The starting design is a 65-residue minibinder that lays two helices against a mostly helical patch of the regulatory protein RecX from Eubacteriales.

Target sequence: MRQRQPGKDAEKSGDIKRARHRALHILERSDRTEKELRAKLEQNYKPEAVEDAVAYVKKYHYLDDMRYTVNYLNSRGRVKSRRQVEQELLYKKGISKEILEEALQEAEPQDEREQIRRWMEKKQIHPETASQDELRKFYLFLMRRGFRSEDILSEIRVAAF

Starting binder: MSKKLTRKEQLEAFIEALKEFHKASEEVYEKYEGNEDKAKEKNAELEALYDAFEERQDEIEESAA

In silico complex, binder last:
């Protein structure tokens, strides 16, 4: 059995047993979406071995996009707006809209005003003494993360007074 | 023109400036919704709004008591 180098198609393996072991190893270290696992396996394995390994880990529930999504919503939803988290799941993580909608019903509710307060603390924004430049940068930072303008400004006002 | 503002009054004026900037920006996004081939025009209008906001911010900063 020859040692393989990642990144060359001519050197990719069709070895089903090895692809399964690699998939299990990856998932034992951290939870992944199906898209992420496929991307990792495709570096070294041919499509047939990749499909077999993915089917195998799905059958035994080592890979579960629903579980991943609920956990992601519960952990990342504490620091990012719902809109940002949903975009990441759909377009970066490869989660289907149907799984996302079901996971949102199961995941913990998120308090976006509380998320803004946590960001204020983490970035050490003190509105009563902060410069206008600091507040502008903080406001724009949160807007880019999908927080609502009204919520951001309300929290700035509450913290200042 | 040269009104002197307390820190609280400056913060309230700044918050209002941000609200106005946000509202105007939303109107620009709505104006160009579905017209992705006009991105240059949209971005120019957004940049102008941001420049106007920065000018307003400078005015508020300069009015400190």
């Amino acid at each position: 059995m020859r040692q393989r180098q990642p990144g060359k198609d001519a050197e990719k393996s069709g070895d089903i047993k090895r692809a399964r072991h690699r998939a299990l190893h990856i998932l034992e270290r951290s939870d992944r979406t199906e898209k992420e696992l496929r991307a990792k396996l495709e570096q070294n394995y041919k499509p047939e071995a990749v499909e077999d390994a993915v089917a195998y880990v799905k059958k035994y529930h080592y890979l579960d996009d629903m579980r991943y999504t609920v956990n992601y919503l519960n952990s990342r939803g504490r620091v990012k707006s719902r809109r940002q988290v949903e975009q990441e799941l759909l377009y970066k993580k490869g989660i289907s809209k149907e799984i996302l909608e079901e996971a949102l019903q199961e995941a913990e509710p998120q308090d976006e005003r509380e998320q803004i307060r946590r960001w204020m603390e983490k970035k050490q924004i003190h509105p009563e003494t902060a410069s206008q430049d600091e507040l502008r940068k903080f406001y724009l930072f949160l807007m880019r993360r999908g927080f609502r303008s009204e919520d951001i400004l309300s929290e700035i006002r509450v913290a200042a007074f | 023109m040269s009104k002197k503002l307390t820190r609280k009054e400056q913060l309230e004026a700044f918050i209002e400036a941000l609200k106005e900037f946000h509202k105007a920006s939303e109107e620009v996004y709505e104006k160009y919704e579905g017209n992705e081939d006009k991105a240059k025009e949209k971005n120019a209008e957004l940049e102008a709004l941001y420049d106007a906001f920065e000018e307003r911010q400078d005015e508020i900063e300069e009015s400190a008591a």

On the binder's first helix, Phe14 rests against the target's Gln132, Leu135 and Arg136, while Ile15 and Leu18 cover Leu153 and reach Arg157 and Tyr139, respectively. The binder's second helix meets the target's Arg136 through Tyr50, Phe53 and Gln57. All structures here are models, and every effect on binding is a prediction from scoring them, not a measurement. Each candidate is compared with the template, the best design so far.

## Candidate 1: Glu33

The first change is Glu33 to Ala, at a binder loop position with no lasting target contact. It is predicted to be harmless. Alanine also stays clear of RecX, and the starting design remains the template.

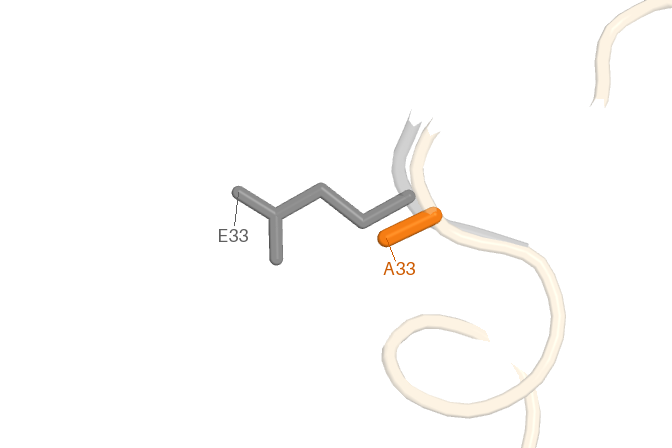
Glu33 to Ala, with the old side chain gray and the new one orange; target residues, otherwise blue, are too distant to appear. These views use one predicted model apiece and draw its polar contacts as dashes; the description keeps to bonds found in a majority of the models.

## Candidate 2: Lys8, Leu11, Glu12

Lys8 goes to Phe, Leu11 to Thr and Glu12 to Phe. All three originally touch the target's Phe161, and Glu12 forms a salt bridge with its Arg157. This candidate is far inferior by the score. The binder adopts another pose, with Thr11 hydrogen-bonding to the target's His61 and neither new ring engaged. Together, the changes probably undo the hold around Phe161.

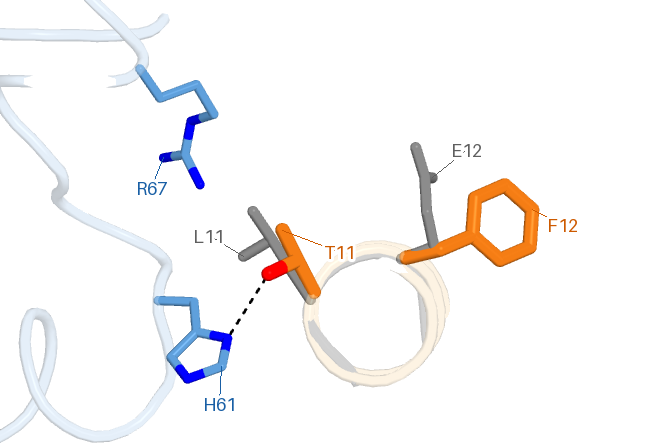
Leu11 to Thr and Glu12 to Phe near the target's His61 and Arg67, with the old binder superposed on the new pose.

## Candidate 3: Glu20

Glu20 to Lys reverses a charge on the first helix, at a position with no steady partner on RecX. The model finds binding about as likely as before. Lysine finds no partner either, and the template stays.

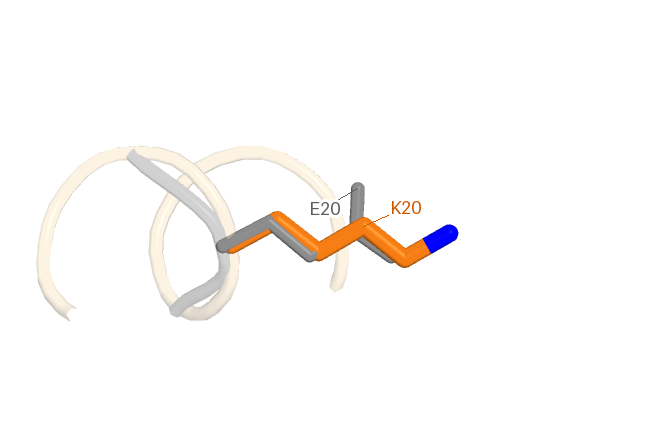
Glu20 to Lys, with no target residue near enough to draw.

## Candidate 4: Arg7, Phe14, Phe53

This candidate combines Arg7 to Ile, Phe14 to His and Phe53 to Thr. Arg7 hydrogen-bonds to the target backbone at Pro127, Glu128 and Ala130, and both phenylalanines lie against the target's Arg136. The combination is predicted to be very harmful, and no reliable pose emerges. Losing hydrogen bonds and hydrophobic surface together may explain this, but the effects cannot be separated.

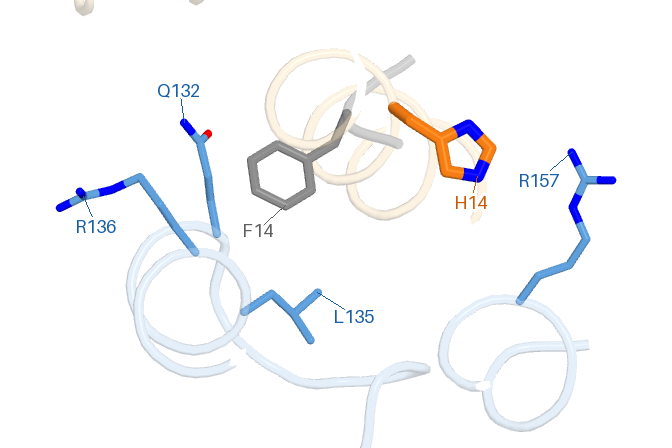
Phe14 to His beside the target's Gln132, Leu135, Arg136 and Arg157.

## Candidate 5: Arg7, Leu11, Ile15

Arg7 to Asn shortens the backbone-binding side chain. Leu11 to Tyr and Ile15 to Tyr replace residues that contact the target's Phe161 and its Leu153 and Arg157, respectively. By the model, this candidate is much less likely to bind. It docks differently: Asn7 is unengaged, Tyr11 meets the target's His61, and Tyr15 only grazes its Glu28 and Tyr62. The rings may be too bulky for the original site, though the loss of Arg7 could also be responsible.

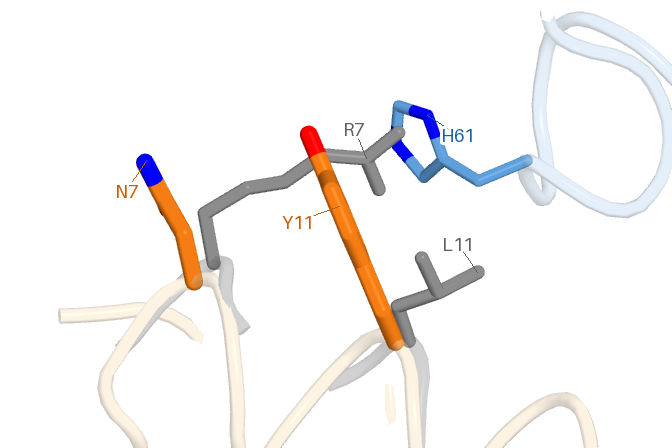
Leu11 to Tyr and Arg7 to Asn, with the target's His61 and the old binder superposed on the new pose.

## Candidate 6: Arg7, Leu18, Glu61

Here the changes are Arg7 to Met, Leu18 to Met and Glu61 to Ala. Besides Arg7's backbone bonds, they involve Leu18's packing against the target's Tyr139 and Leu153, and Glu61's faint contact with its Gln132. The result is markedly inferior by the score, and the model cannot place it with confidence. Methionine cannot reproduce arginine's hydrogen bonds and may fit less snugly than leucine, but neither change is tested alone.

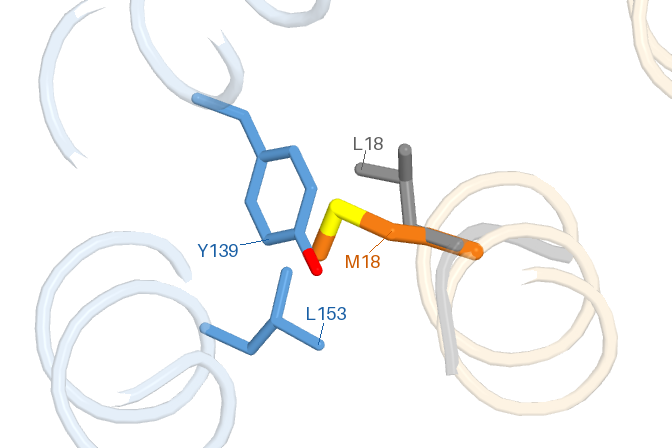
Leu18 to Met by the target's Tyr139 and Leu153, with the variant superposed on the earlier pose.

## Candidate 7: Leu49

Leu49 to Ile alters a second-helix residue that makes no regular contact with RecX. The swap is predicted to be harmless. Ile49 remains off the interface, and the binder's Gln57 loses its hydrogen bond to the target's Arg136 at no evident cost. The template is unchanged.

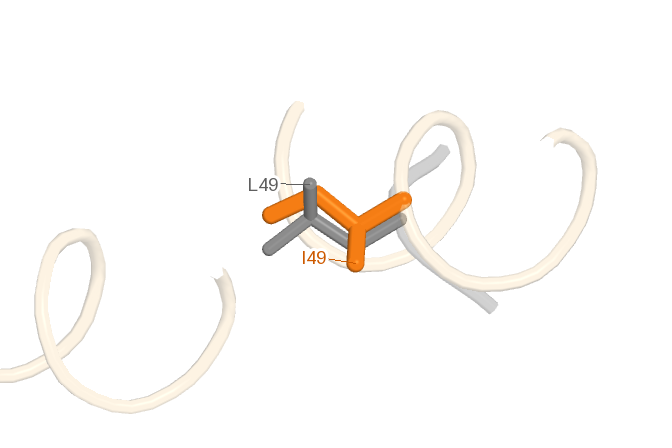
Leu49 to Ile, with no target residue in drawing range.

## Candidate 8: Gln57

Gln57 to Tyr replaces a residue that touches the target's Gln132 and hydrogen-bonds to its Asp133 and Arg136. Candidate and template are about level by the score. Tyr57 packs against Gln132 and Arg136 and makes backbone-involving hydrogen bonds with Gln132 and Asp133. The binder's Glu54 gains a salt bridge to Arg136, while Tyr50 loses its hydrogen bond and Phe53 its packing there. Gains and losses seem to cancel, and Gln57 stays.

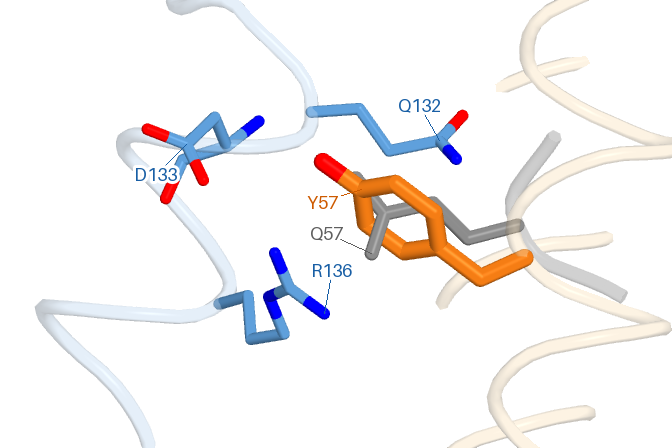
Gln57 to Tyr among the target's Gln132, Asp133 and Arg136.

## Candidate 9: Leu11

Leu11 to Asp puts a charge in place of a hydrophobic contact with the target's Phe161. Binding is about equally likely, by the model, but the pose is different. Asp11 hydrogen-bonds to the target's His61 and pairs with its Arg67, close to the like-charged Asp64. The tie therefore does not show that the original site accepts aspartate, and Leu11 is kept.

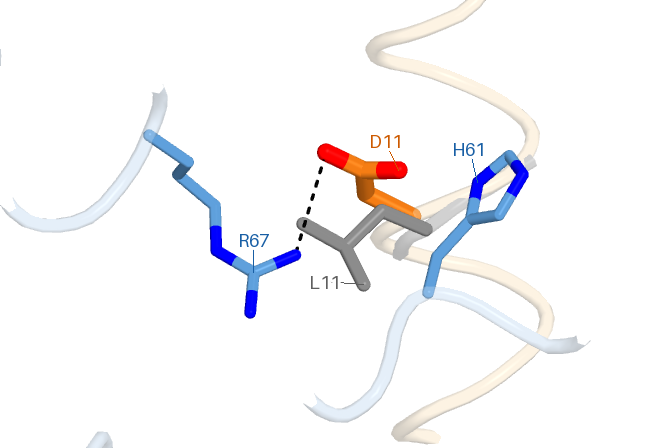
Leu11 to Asp by the target's His61 and Arg67, with the old binder superposed on the new pose.

## Candidate 10: Phe14

Phe14 to Ala removes the ring that lies against the target's Gln132, Leu135 and Arg136. This single change is predicted to be severely harmful, leaving no dependable pose. A methyl group cannot fill the same space, which suggests that the ring anchors the interface.

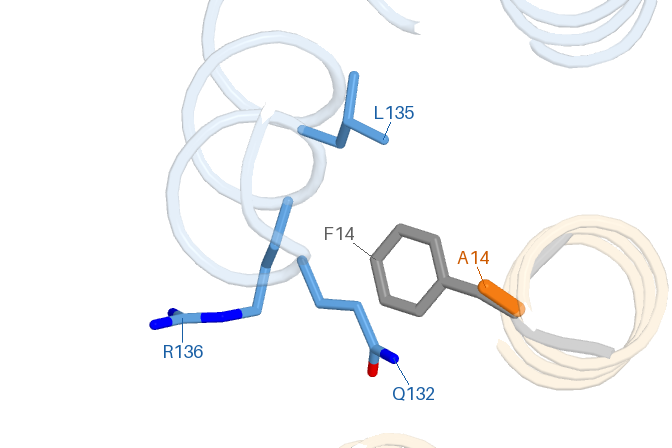
Phe14 to Ala by the target's Gln132, Leu135 and Arg136, with the variant superposed on the earlier pose.

## Candidate 11: Lys8, Tyr50, Glu54

Lys8 to Gln comes with Tyr50 to Arg and Glu54 to Trp. Lys8 touches the target's Phe161, Tyr50 hydrogen-bonds to Arg136 and packs against it and Leu140, and Glu54 just brushes Arg136. The model rates this candidate far less likely to bind. Gln8 still reaches Phe161, but Arg50 and Trp54 make no stable contact, and Gln57 loses its bond to Arg136. A plausible cause is trading the tyrosine ring for a positive charge near Arg136, though that change is not isolated.

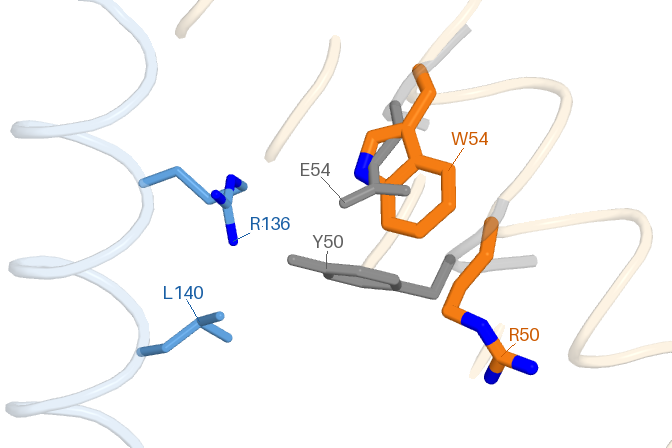
Tyr50 to Arg and Glu54 to Trp, with the target's Arg136 and Leu140.

## Candidate 12: Lys19, Tyr29, Leu49

The changes are Lys19 to Glu, Tyr29 to Lys and Leu49 to Ile. Of the old residues, only Lys19 steadily touches the target, at Leu153. This candidate is superior by the score and becomes the template, carrying all three changes forward.

Glu19 keeps the Leu153 contact and adds a salt bridge to Arg157, while Lys29 and Ile49 remain off the interface. The binder's Ile15 now reaches the target's Ile156, although Glu12, Gln57 and Ile60 each lose a contact. Better charge matching may contribute, but the gain belongs to the set.

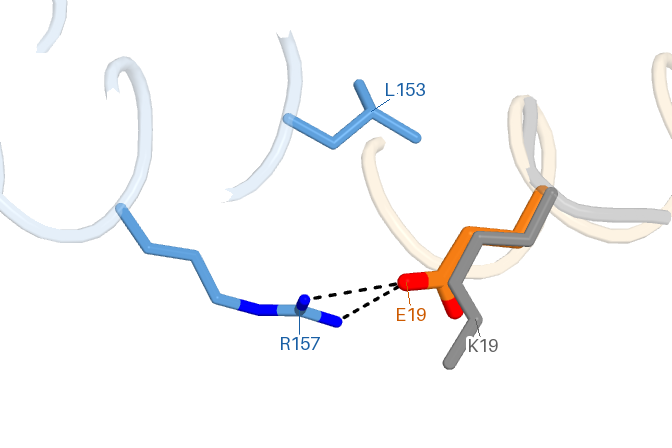
Lys19 to Glu beside the target's Leu153 and Arg157.

## Candidate 13: Glu61

In the new template, the binder's Glu61 lies against the target's Gln132 and near the like-charged Asp133. Changing Glu61 to Leu is predicted to be harmful. Leu61 still touches Gln132, while the binder's Arg7 loses a contact with the target's Thr129. Removing a charge repulsion might have been expected to help, so the contacts do not clearly explain this result. Glu61 stays.

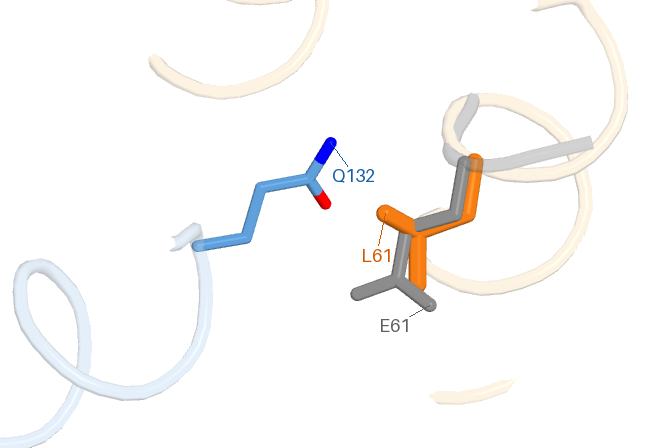
Glu61 to Leu next to the target's Gln132.

## Candidate 14: Glu54

Glu54 to Leu alters a residue with no consistent target contact in the template. The candidate is more likely to bind, by the model, and takes over as the template. Leu54 packs against the target's Arg136, the binder's Tyr50 regains packing on Arg136 and Leu140, and its Phe21 reaches Tyr139. Leucine probably suits the hydrocarbon stem of the arginine and helps the neighboring rings settle.

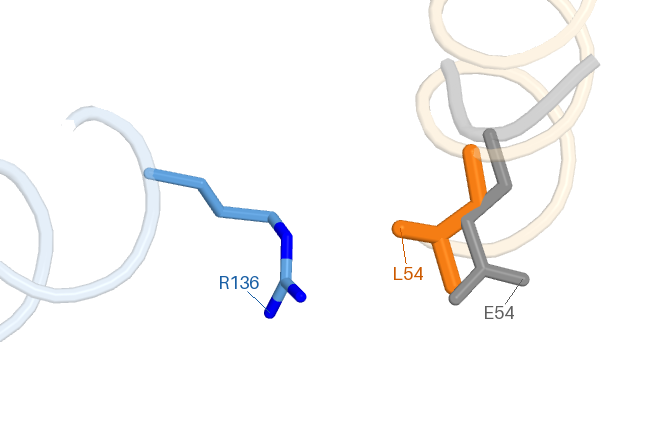
Glu54 to Leu beside the target's Arg136.

## Candidate 15: Glu19

Glu19 to Val replaces the residue that touches the target's Leu153 and pairs with its Arg157. The change is predicted to be harmless, with no gain to carry forward. Val19 loses the salt bridge and scarcely reaches Leu153. That bridge thus looks dispensable here, which cautions against crediting it for candidate 12.

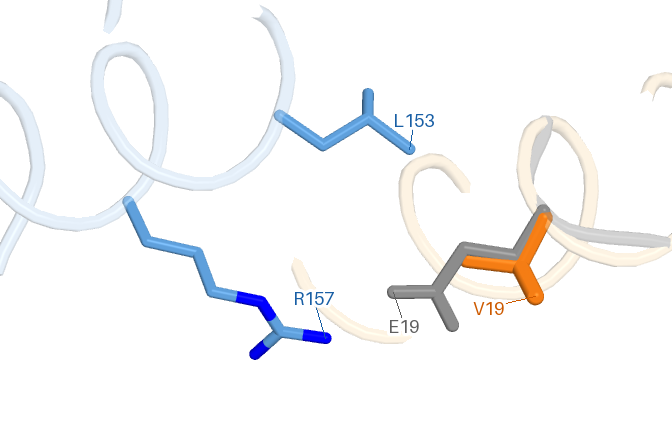
Glu19 to Val near the target's Leu153 and Arg157.

## Candidate 16: Tyr50, Ile60, Glu61

This candidate makes three second-helix changes: Tyr50 to Leu, Ile60 to Tyr and Glu61 to Ile. Tyr50 engages the target's Arg136 and Leu140, and the other two touch its Gln132. By the score the result is greatly inferior, with no trustworthy pose. Losing tyrosine's ring and hydroxyl could matter, as could crowding near Gln132, but no one change can be blamed.

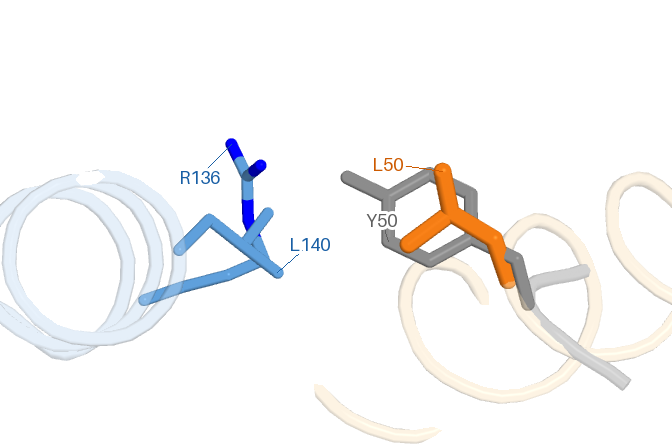
Tyr50 to Leu, with the target's Arg136 and Leu140.

## What the predictions favor

The best design is candidate 14, which carries Lys19 to Glu, Tyr29 to Lys, Leu49 to Ile and Glu54 to Leu. It is far superior to the start by the score, and its modelled interface is confident.

Final binder: MSKKLTRKEQLEAFIEALEEFHKASEEVKEKYEGNEDKAKEKNAELEAIYDAFLERQDEIEESAA

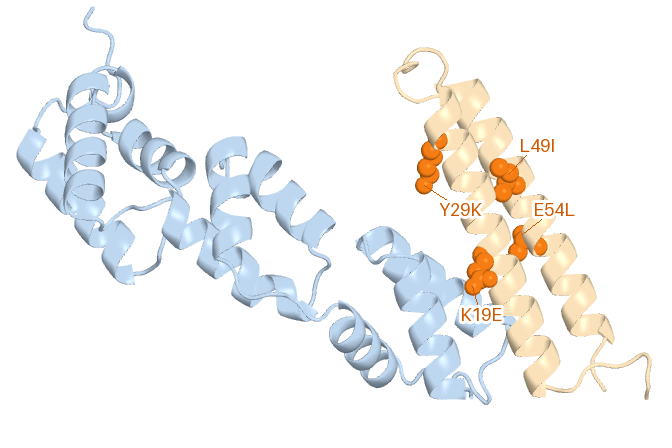
The final complex, with the target pale blue, the binder pale orange and the side chains that differ from the start as orange spheres.

The predictions favor a binder that surrounds the target's Arg136 with hydrophobic and aromatic side chains. Phe14 has the clearest support as an anchor, and leucine is preferred to glutamate at position 54. Tyr50 and Phe53 complete this cluster, though they are only ever changed in combination. Along the first helix, aliphatic Leu11, Ile15 and Leu18 cover the target's Phe161, Ile156, Leu153 and Tyr139. Acidic binder residues at 12 and 19 complement its Arg157, although position 19 also accepts valine, and position 57 takes glutamine or tyrosine.

The models argue against shrinking Phe14 to alanine or making Glu61 a leucine. Replacing Leu11 is risky, since every candidate that does so docks differently. Arg7 is also safest left alone: it is absent from the final design's main contacts, but every combination that removes it is predicted to be very harmful. Binder positions 20, 33 and 49, away from the interface, tolerate the changes tried.